# Shaping a helical minibinder against a putative pterin-4-alpha-carbinolamine dehydratase

A tryptophan on a loop near the N-terminus marks one end of the site on this target, a putative pterin-4-alpha-carbinolamine dehydratase from Catellatospora. Beyond it runs a helical surface of alanines and larger hydrophobic residues, bordered by arginines and glutamines.

Target sequence: MGAVWKRGRRRDYISDALSQLTGWVHEGDCLKRTLPLDDTEHAMLTEHISVAADTFGVRPHIRRLDGRTQIQLCAGDNGALTSAEIGMAARVEAAYQSLNP

The starting binder has 82 residues in three helices: SNEEAIEDFFLALAMATLTARRELKNNKEKFREAERVISKAEKKKARVVKKHKNDEDFEDLIDKLIIDLTKEIKKVIRKLKQ

Co-folded model of the target and the binder:
Amino acid sequence: MGAVWKRGRRRDYISDALSQLTGWVHEGDCLKRTLPLDDTEHAMLTEHISVAADTFGVRPHIRRLDGRTQIQLCAGDNGALTSAEIGMAARVEAAYQSLNP
Amino acid sequence: SNEEAIEDFFLALAMATLTARRELKNNKEKFREAERVISKAEKKKARVVKKHKNDEDFEDLIDKLIIDLTKEIKKVIRKLKQ
Repeated sequence: MGAVWKRGRRRDYISDALSQLTGWVHEGDCLKRTLPLDDTEHAMLTEHISVAADTFGVRPHIRRLDGRTQIQLCAGDNGALTSAEIGMAARVEAAYQSLNP
Repeated sequence: SNEEAIEDFFLALAMATLTARRELKNNKEKFREAERVISKAEKKKARVVKKHKNDEDFEDLIDKLIIDLTKEIKKVIRKLKQ
């Protein structure tokens, strides 16, 4: 066992990641992000999210409202956000940065 | 367990991505370099899962990918500063 990362530290890493997701609102068991995107940017982000969703095994809920795109990542029935949701949110932010540096 | 190692990998990906976003936001070329490092780590993880999921050293293989990812991201950031 030569790993630097230990499973007992997972909660600390999750807390650190959440603190860096400053544009995300944590409401109940969901993370929500609203982005001001035009139709082209919305389509590009949605496509990127679809590809990333396969990687993390989660499916975000995406809505288009009045020039805004809302992305919602909710914990499953067990009630806790997991590393998969956190990873997905981080990927959304990277994709957004690539669209709008 | 193997599942816990995979969860740790996803978290390491998240941390690498957020670090790159924070540190490289003003350097598109270096940010794209970091994204390539992250993508390569994802491909390596997929191969380990496919070929080694029943091996007793699976967790160690995943942990090595985490360590390598972290080191590579730090290298991208350090080159920018120098």

All structures and binding changes here are predictions from a computer model, and none has been measured.

The binder's first helix lies along the site, with Leu11 against the target's Trp5, Tyr13 and Ile14, and Leu18 against its Ala17, Leu21 and Ala90. The second helix brings Phe31 to the target's Ala94 and Gln97, and the third sets Ile66 on Trp5. Each round edits the best design so far, the parent sequence.

## Round 1: Asp8Ser and Arg21Tyr

Asp8Ser with Arg21Tyr is expected to reduce affinity sharply. In the parent, binder Asp8 forms a salt bridge with target Arg10, and binder Arg21 forms one with target Glu93. Neither replacement is charged, but the variant cannot be docked reliably, so I can't say which loss matters. The parent stays.

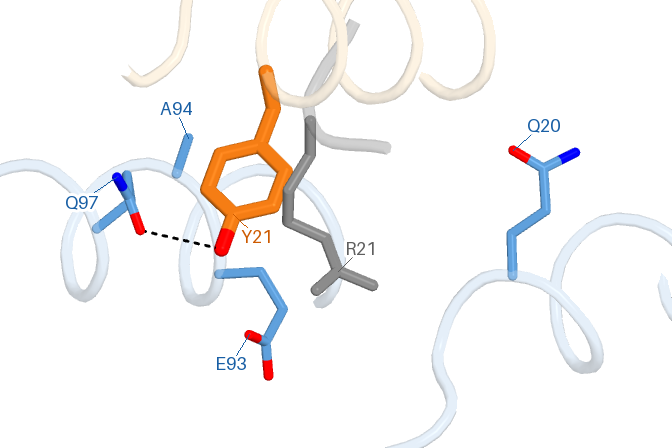
Arg21Tyr near target Gln20, Glu93, Ala94 and Gln97, with the old side chain gray, the new one orange and target residues blue. These views use one predicted model apiece and draw its polar contacts as dashes; the description keeps to bonds found in a majority of the models.

## Round 2: Glu4Tyr and Asp8Trp

Glu4Tyr plus Asp8Trp gives a far poorer predicted binder. Both original acids engage target Arg10, Glu4 through a backbone hydrogen bond and Asp8 through its charge. Bulky aromatics plausibly suit this basic patch badly, though no dependable complex emerges to check. Both edits are dropped.

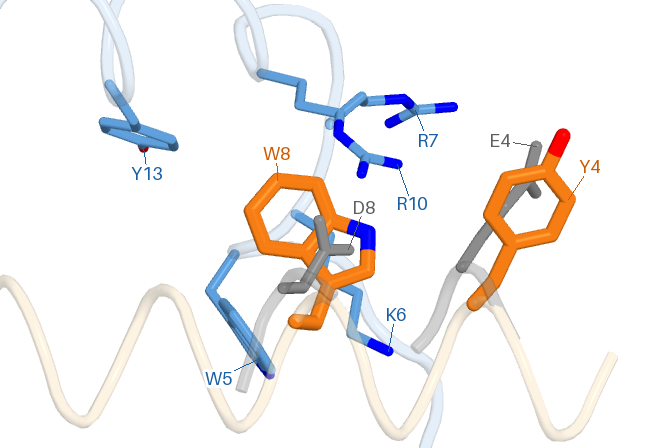
Asp8Trp and Glu4Tyr beside target Trp5, Arg7, Arg10 and Tyr13.

## Round 3: Glu42Val

Glu42Val is favored by the calculation. This second-helix position gives up a salt bridge with target Arg91, and the valine only grazes target Thr55. Elsewhere, binder Thr17, Arg21 and Arg32 gain hydrogen bonds to target Arg91, Gln97 and the Ser98 backbone, respectively. Removing the glutamate may free Arg91 and let the helices settle. Val42 joins the parent sequence.

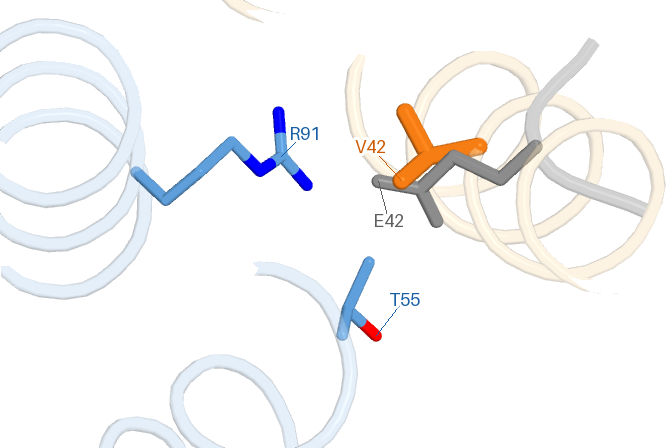
Glu42Val with target Thr55 and Arg91.

## Round 4: Phe10Arg, Arg21Val and Lys74Glu

Together, Phe10Arg, Arg21Val and Lys74Glu are expected to enhance affinity. Binder Phe10 rests on target Phe56, Ser83 and Ala84, whereas the arginine just brushes Ser83. Binder Val21 still touches target Glu93 but gives up the salt bridge and the hydrogen bond to Gln97. Position 74 keeps its bond to the target's Gly2 backbone.

Those losses hardly explain a gain. The first helix may be reseating, since its Leu11 shifts from target Trp5 and Arg10 to Ile86, and its Leu24 makes a backbone hydrogen bond to Gln97. All three edits carry forward, with the credit undivided.

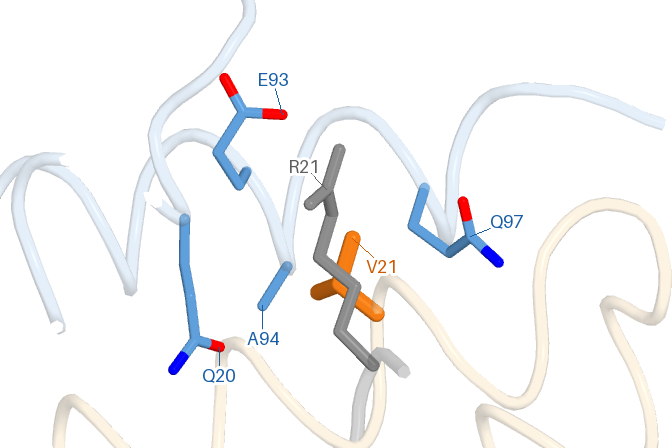
Arg21Val facing target Gln20, Glu93, Ala94 and Gln97.

## Round 5: Glu7Asn, Glu35Leu and Ile66Leu

For Glu7Asn, Glu35Leu and Ile66Leu, the predicted effect is negative. Binder Glu7 lies against target Arg10 and Ser83, while asparagine scarcely reaches Ser83. Leucine at binder position 35 forfeits a salt bridge with target Arg91, and Leu66 stays on target Trp5. I suspect the loss of acids beside arginines, but the edits are not separated. None is kept.

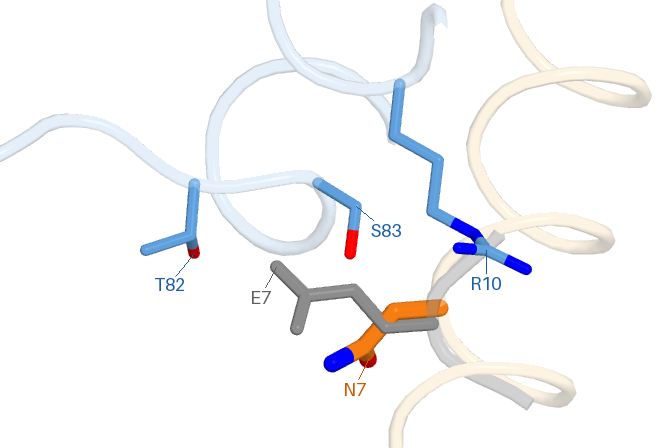
Glu7Asn near target Arg10, Thr82 and Ser83.

## Round 6: Met15Leu

Met15Leu leaves predicted affinity essentially unchanged. The leucine retains methionine's contacts with target Tyr13 and Asp16 and adds Ala17. Either hydrophobic side chain seems to cover this surface adequately, and the parent keeps methionine.

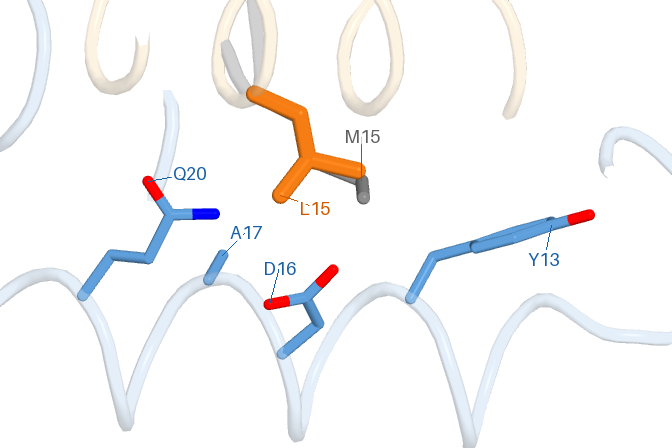
Met15Leu against target Tyr13, Asp16, Ala17 and Gln20.

## Round 7: Asp8Glu and Met15Pro

Asp8Glu with Met15Pro is strongly disfavored by the calculation. The parent's Asp8 touches target Trp5 and pairs with Arg10, and its Met15 covers Tyr13 and Asp16. The variant has no trustworthy binding mode. Glutamate preserves the charge, so a proline disrupting the main binding helix is the likelier cause, although the longer acid may also fit badly. Both are discarded.

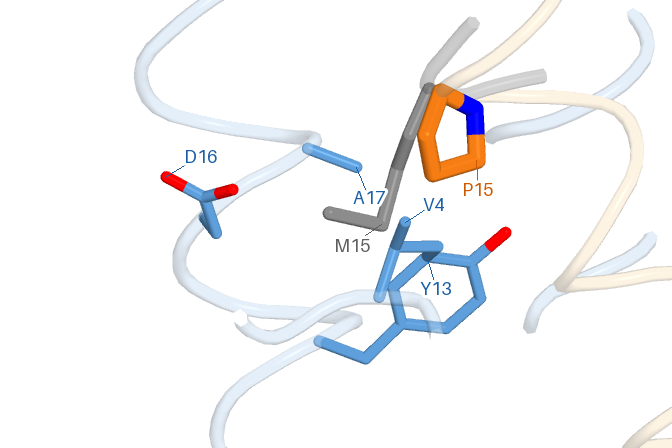
Met15Pro near target Val4, Tyr13, Asp16 and Ala17.

## Round 8: Glu35Tyr

Glu35Tyr makes a poorer predicted binder. The tyrosine hydrogen-bonds to target Arg91 and leans on Ala94, but the salt bridge is gone. This single edit suggests that charge pairing here is worth more than added packing, consistent with round 5. Glu35 stays.

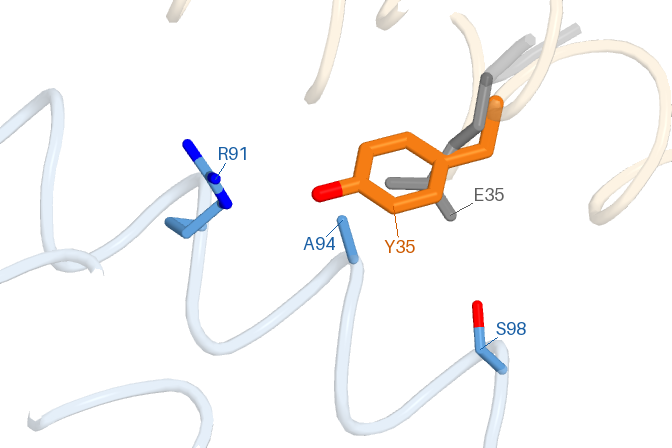
Glu35Tyr with target Arg91, Ala94 and Ser98.

## Round 9: Leu18Ile and Phe31Thr

The predicted effect of Leu18Ile and Phe31Thr is strongly negative. Binder Ile18 keeps target Gln20, Leu21 and Ala90, exchanging Glu93 for Ala17. Binder Thr31 offers a hydrogen bond to target Gln97 in place of a ring spread over Ala94 and Gln97. Losing that cover looks like the larger change, though isoleucine's branching could contribute. The parent is unchanged.

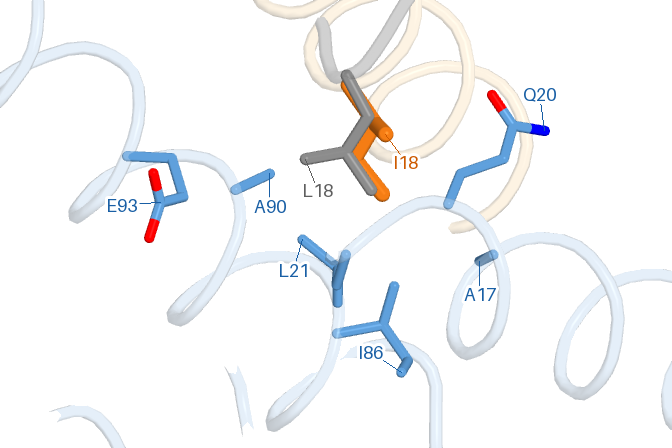
Leu18Ile among target Ala17, Gln20, Leu21, Ile86, Ala90 and Glu93.

## Round 10: Ile66Val and Ile67Trp

Ile66Val and Ile67Trp are expected to reduce affinity. On the third helix, the smaller Val66 still meets target Trp5. Binder Ile67 only skims that ring, and its tryptophan replacement finds no lasting partner on the target. The added bulk apparently buys no interface, and neither edit is retained.

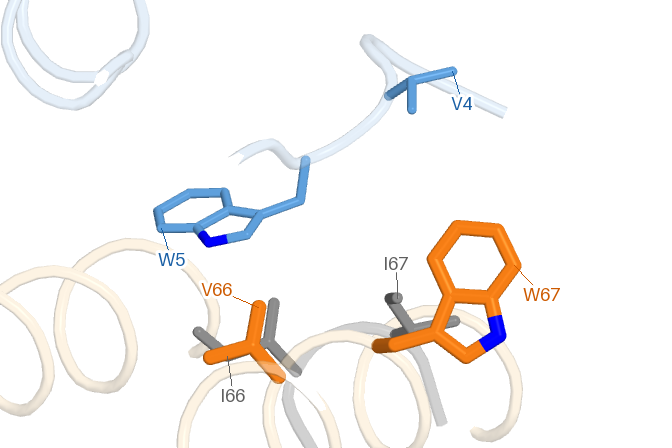
Ile66Val and Ile67Trp beside target Val4 and Trp5.

## Round 11: Val21Ile

Val21Ile is disfavored by the calculation. The isoleucine reaches target Ala94 as well as Glu93, but binder Leu18 loses Glu93 and binder Leu11 loses Ile86. The extra methylene may nudge the helix out of its seat. Since arginine also docks here, branched bulk close to the backbone seems a better explanation than length. Val21 remains.

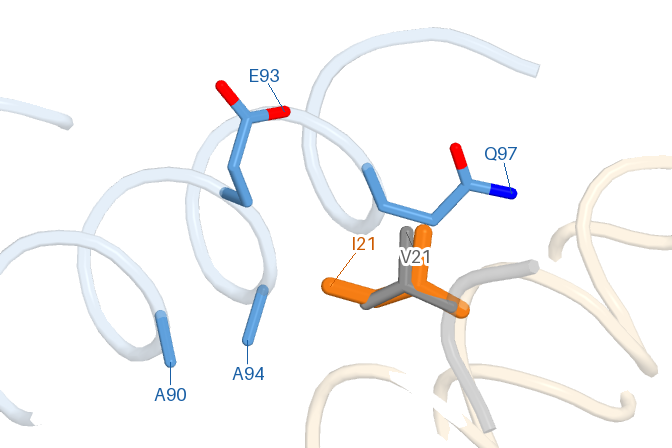
Val21Ile near target Ala90, Glu93, Ala94 and Gln97.

## Round 12: Thr17Asn

With Thr17Asn, the predicted effect is negative. Both side chains sit on target Ala90, so the contacts explain little. Threonine's methyl group may suit that small nonpolar surface better than an amide does. The parent keeps Thr17.

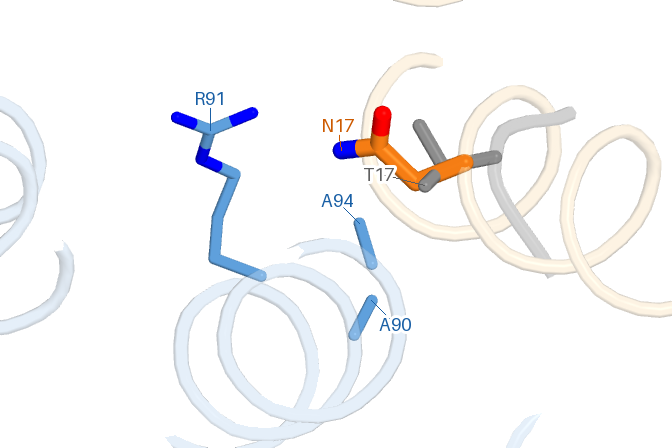
Thr17Asn with target Ala90, Arg91 and Ala94.

## Round 13: Met15Leu and Lys45Phe

Met15Leu combined with Lys45Phe yields a better predicted binder. Leu15 again covers target Tyr13, Asp16 and Ala17. Binder Glu7 and Asp8 gain salt bridges with target Arg10 and Arg7, respectively, and the binder's own Arg10 meets target Phe56.

Met15Leu alone is neutral on this parent, which points to Phe45 or the combination. Neither lysine nor phenylalanine at 45 holds a steady target contact in this comparison, so the effect may be indirect. Both edits are adopted.

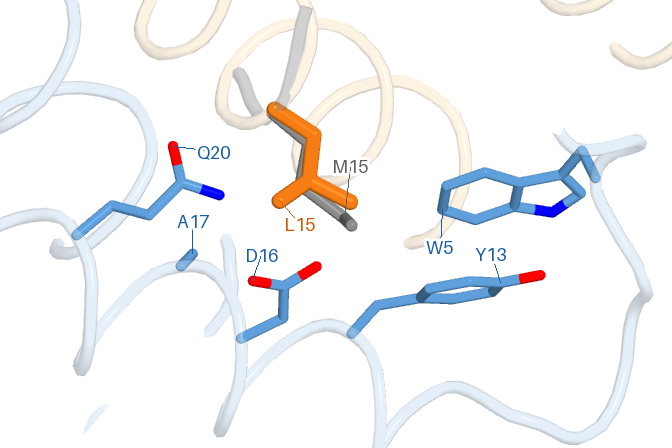
Met15Leu near target Trp5, Tyr13, Asp16, Ala17 and Gln20.

## Round 14: Leu24Gly and Ala46Asn

Leu24Gly and Ala46Asn are expected to enhance affinity. The parent's Leu24 now only glances off target Gln97, whereas Gly24 makes a backbone hydrogen bond to it, and binder Val21 adds another. Glycine may let the end of the first helix approach more closely. On the second helix, Asn46 lightly touches target Thr55, which alanine does not. The pair enters the parent sequence.

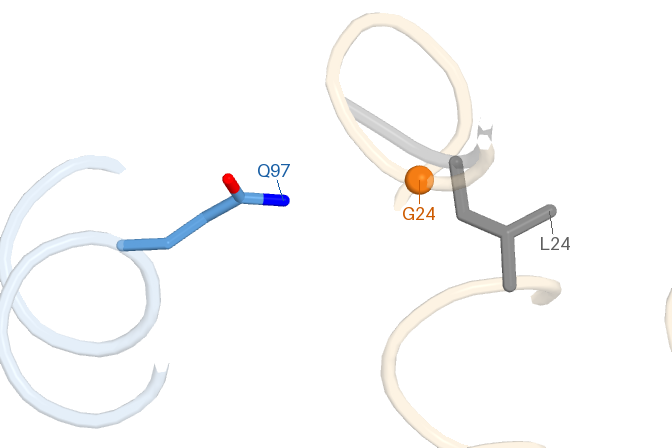
Leu24Gly beside target Gln97.

## Round 15: Gly24Leu, Phe31Tyr and Ile77Leu

The calculation disfavors Gly24Leu, Phe31Tyr and Ile77Leu together. Restoring Leu24 removes that position's backbone bond to target Gln97. Binder Tyr31 hydrogen-bonds to the target's Ala94 backbone but gives up phenylalanine's packing on Ala94 and Ser98, and binder Thr17 loses target Arg91. Position 77 stays off the interface, so the first two edits are the likelier causes. All are dropped.

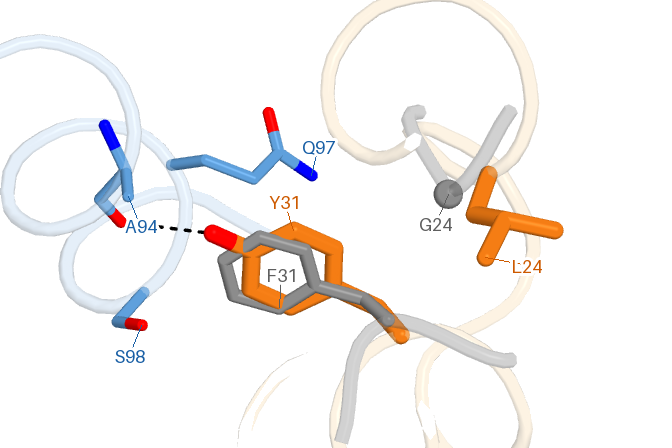
Phe31Tyr and Gly24Leu with target Ala94, Gln97 and Ser98.

## Round 16: Ala12Ser, Val21Ile and Phe31Ile

Ala12Ser, Val21Ile and Phe31Ile produce a much poorer predicted binder. Binder Ser12 remains on target Trp5, but Ile31 no longer covers target Ala94. The backbone bonds from binder positions 21 and 24 to Gln97 disappear, as does Thr17's hold on target Arg91. Val21Ile is unfavorable alone in round 11, and losing the aromatic ring plausibly compounds it. The parent stands.

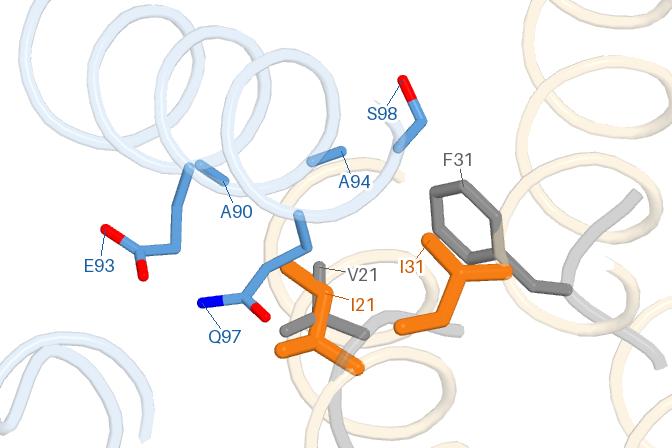
Val21Ile and Phe31Ile facing target Ala90, Glu93, Ala94, Gln97 and Ser98.

## What this target wants from a binder

The best design comes from round 14 and is a far better predicted binder than the start, with a confidently modelled interface. It carries Phe10Arg, Met15Leu, Arg21Val, Leu24Gly, Glu42Val, Lys45Phe, Ala46Asn and Lys74Glu.

Final sequence: SNEEAIEDFRLALALATLTAVREGKNNKEKFREAERVISKAVKKFNRVVKKHKNDEDFEDLIDKLIIDLTKEIEKVIRKLKQ

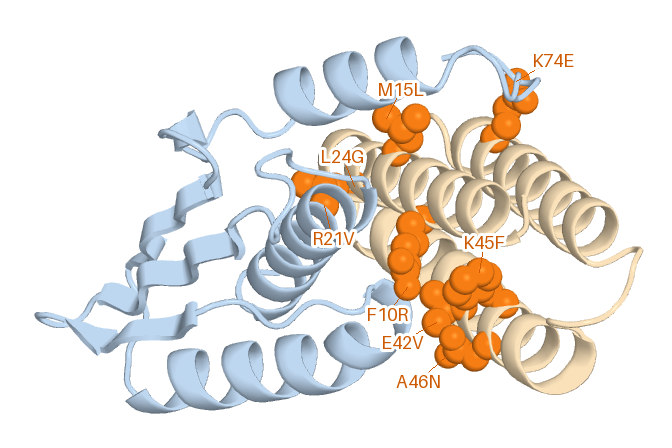
The final complex, with the target pale blue, the binder pale orange and side chains that differ from the start as orange spheres.

The predictions favor an unbroken first helix with a largely hydrophobic face. Binder Leu11 and Ala12, joined by Ile66, gather around target Trp5. Leucine or methionine at 15 covers target Tyr13, Leu18 reaches target Leu21, and Thr17 sits on target Ala90. Near target Gln97, the favored design has compact Val21 and Gly24 making backbone hydrogen bonds, with Phe31 lying over Ala94. Its Val42 and Phe45 both end up against target Thr55.

Acids are favored where they meet the target's arginines, with binder Asp8 at Arg7 and Arg10, and binder Glu35 at Arg91. Not every salt bridge is needed, as Glu42Val shows.

The calculations argue directly against Asn17, Ile21 and Tyr35. They also warn against proline in the binding helix and against replacing Asp8 or Phe31, although those changes are only ever tested alongside others.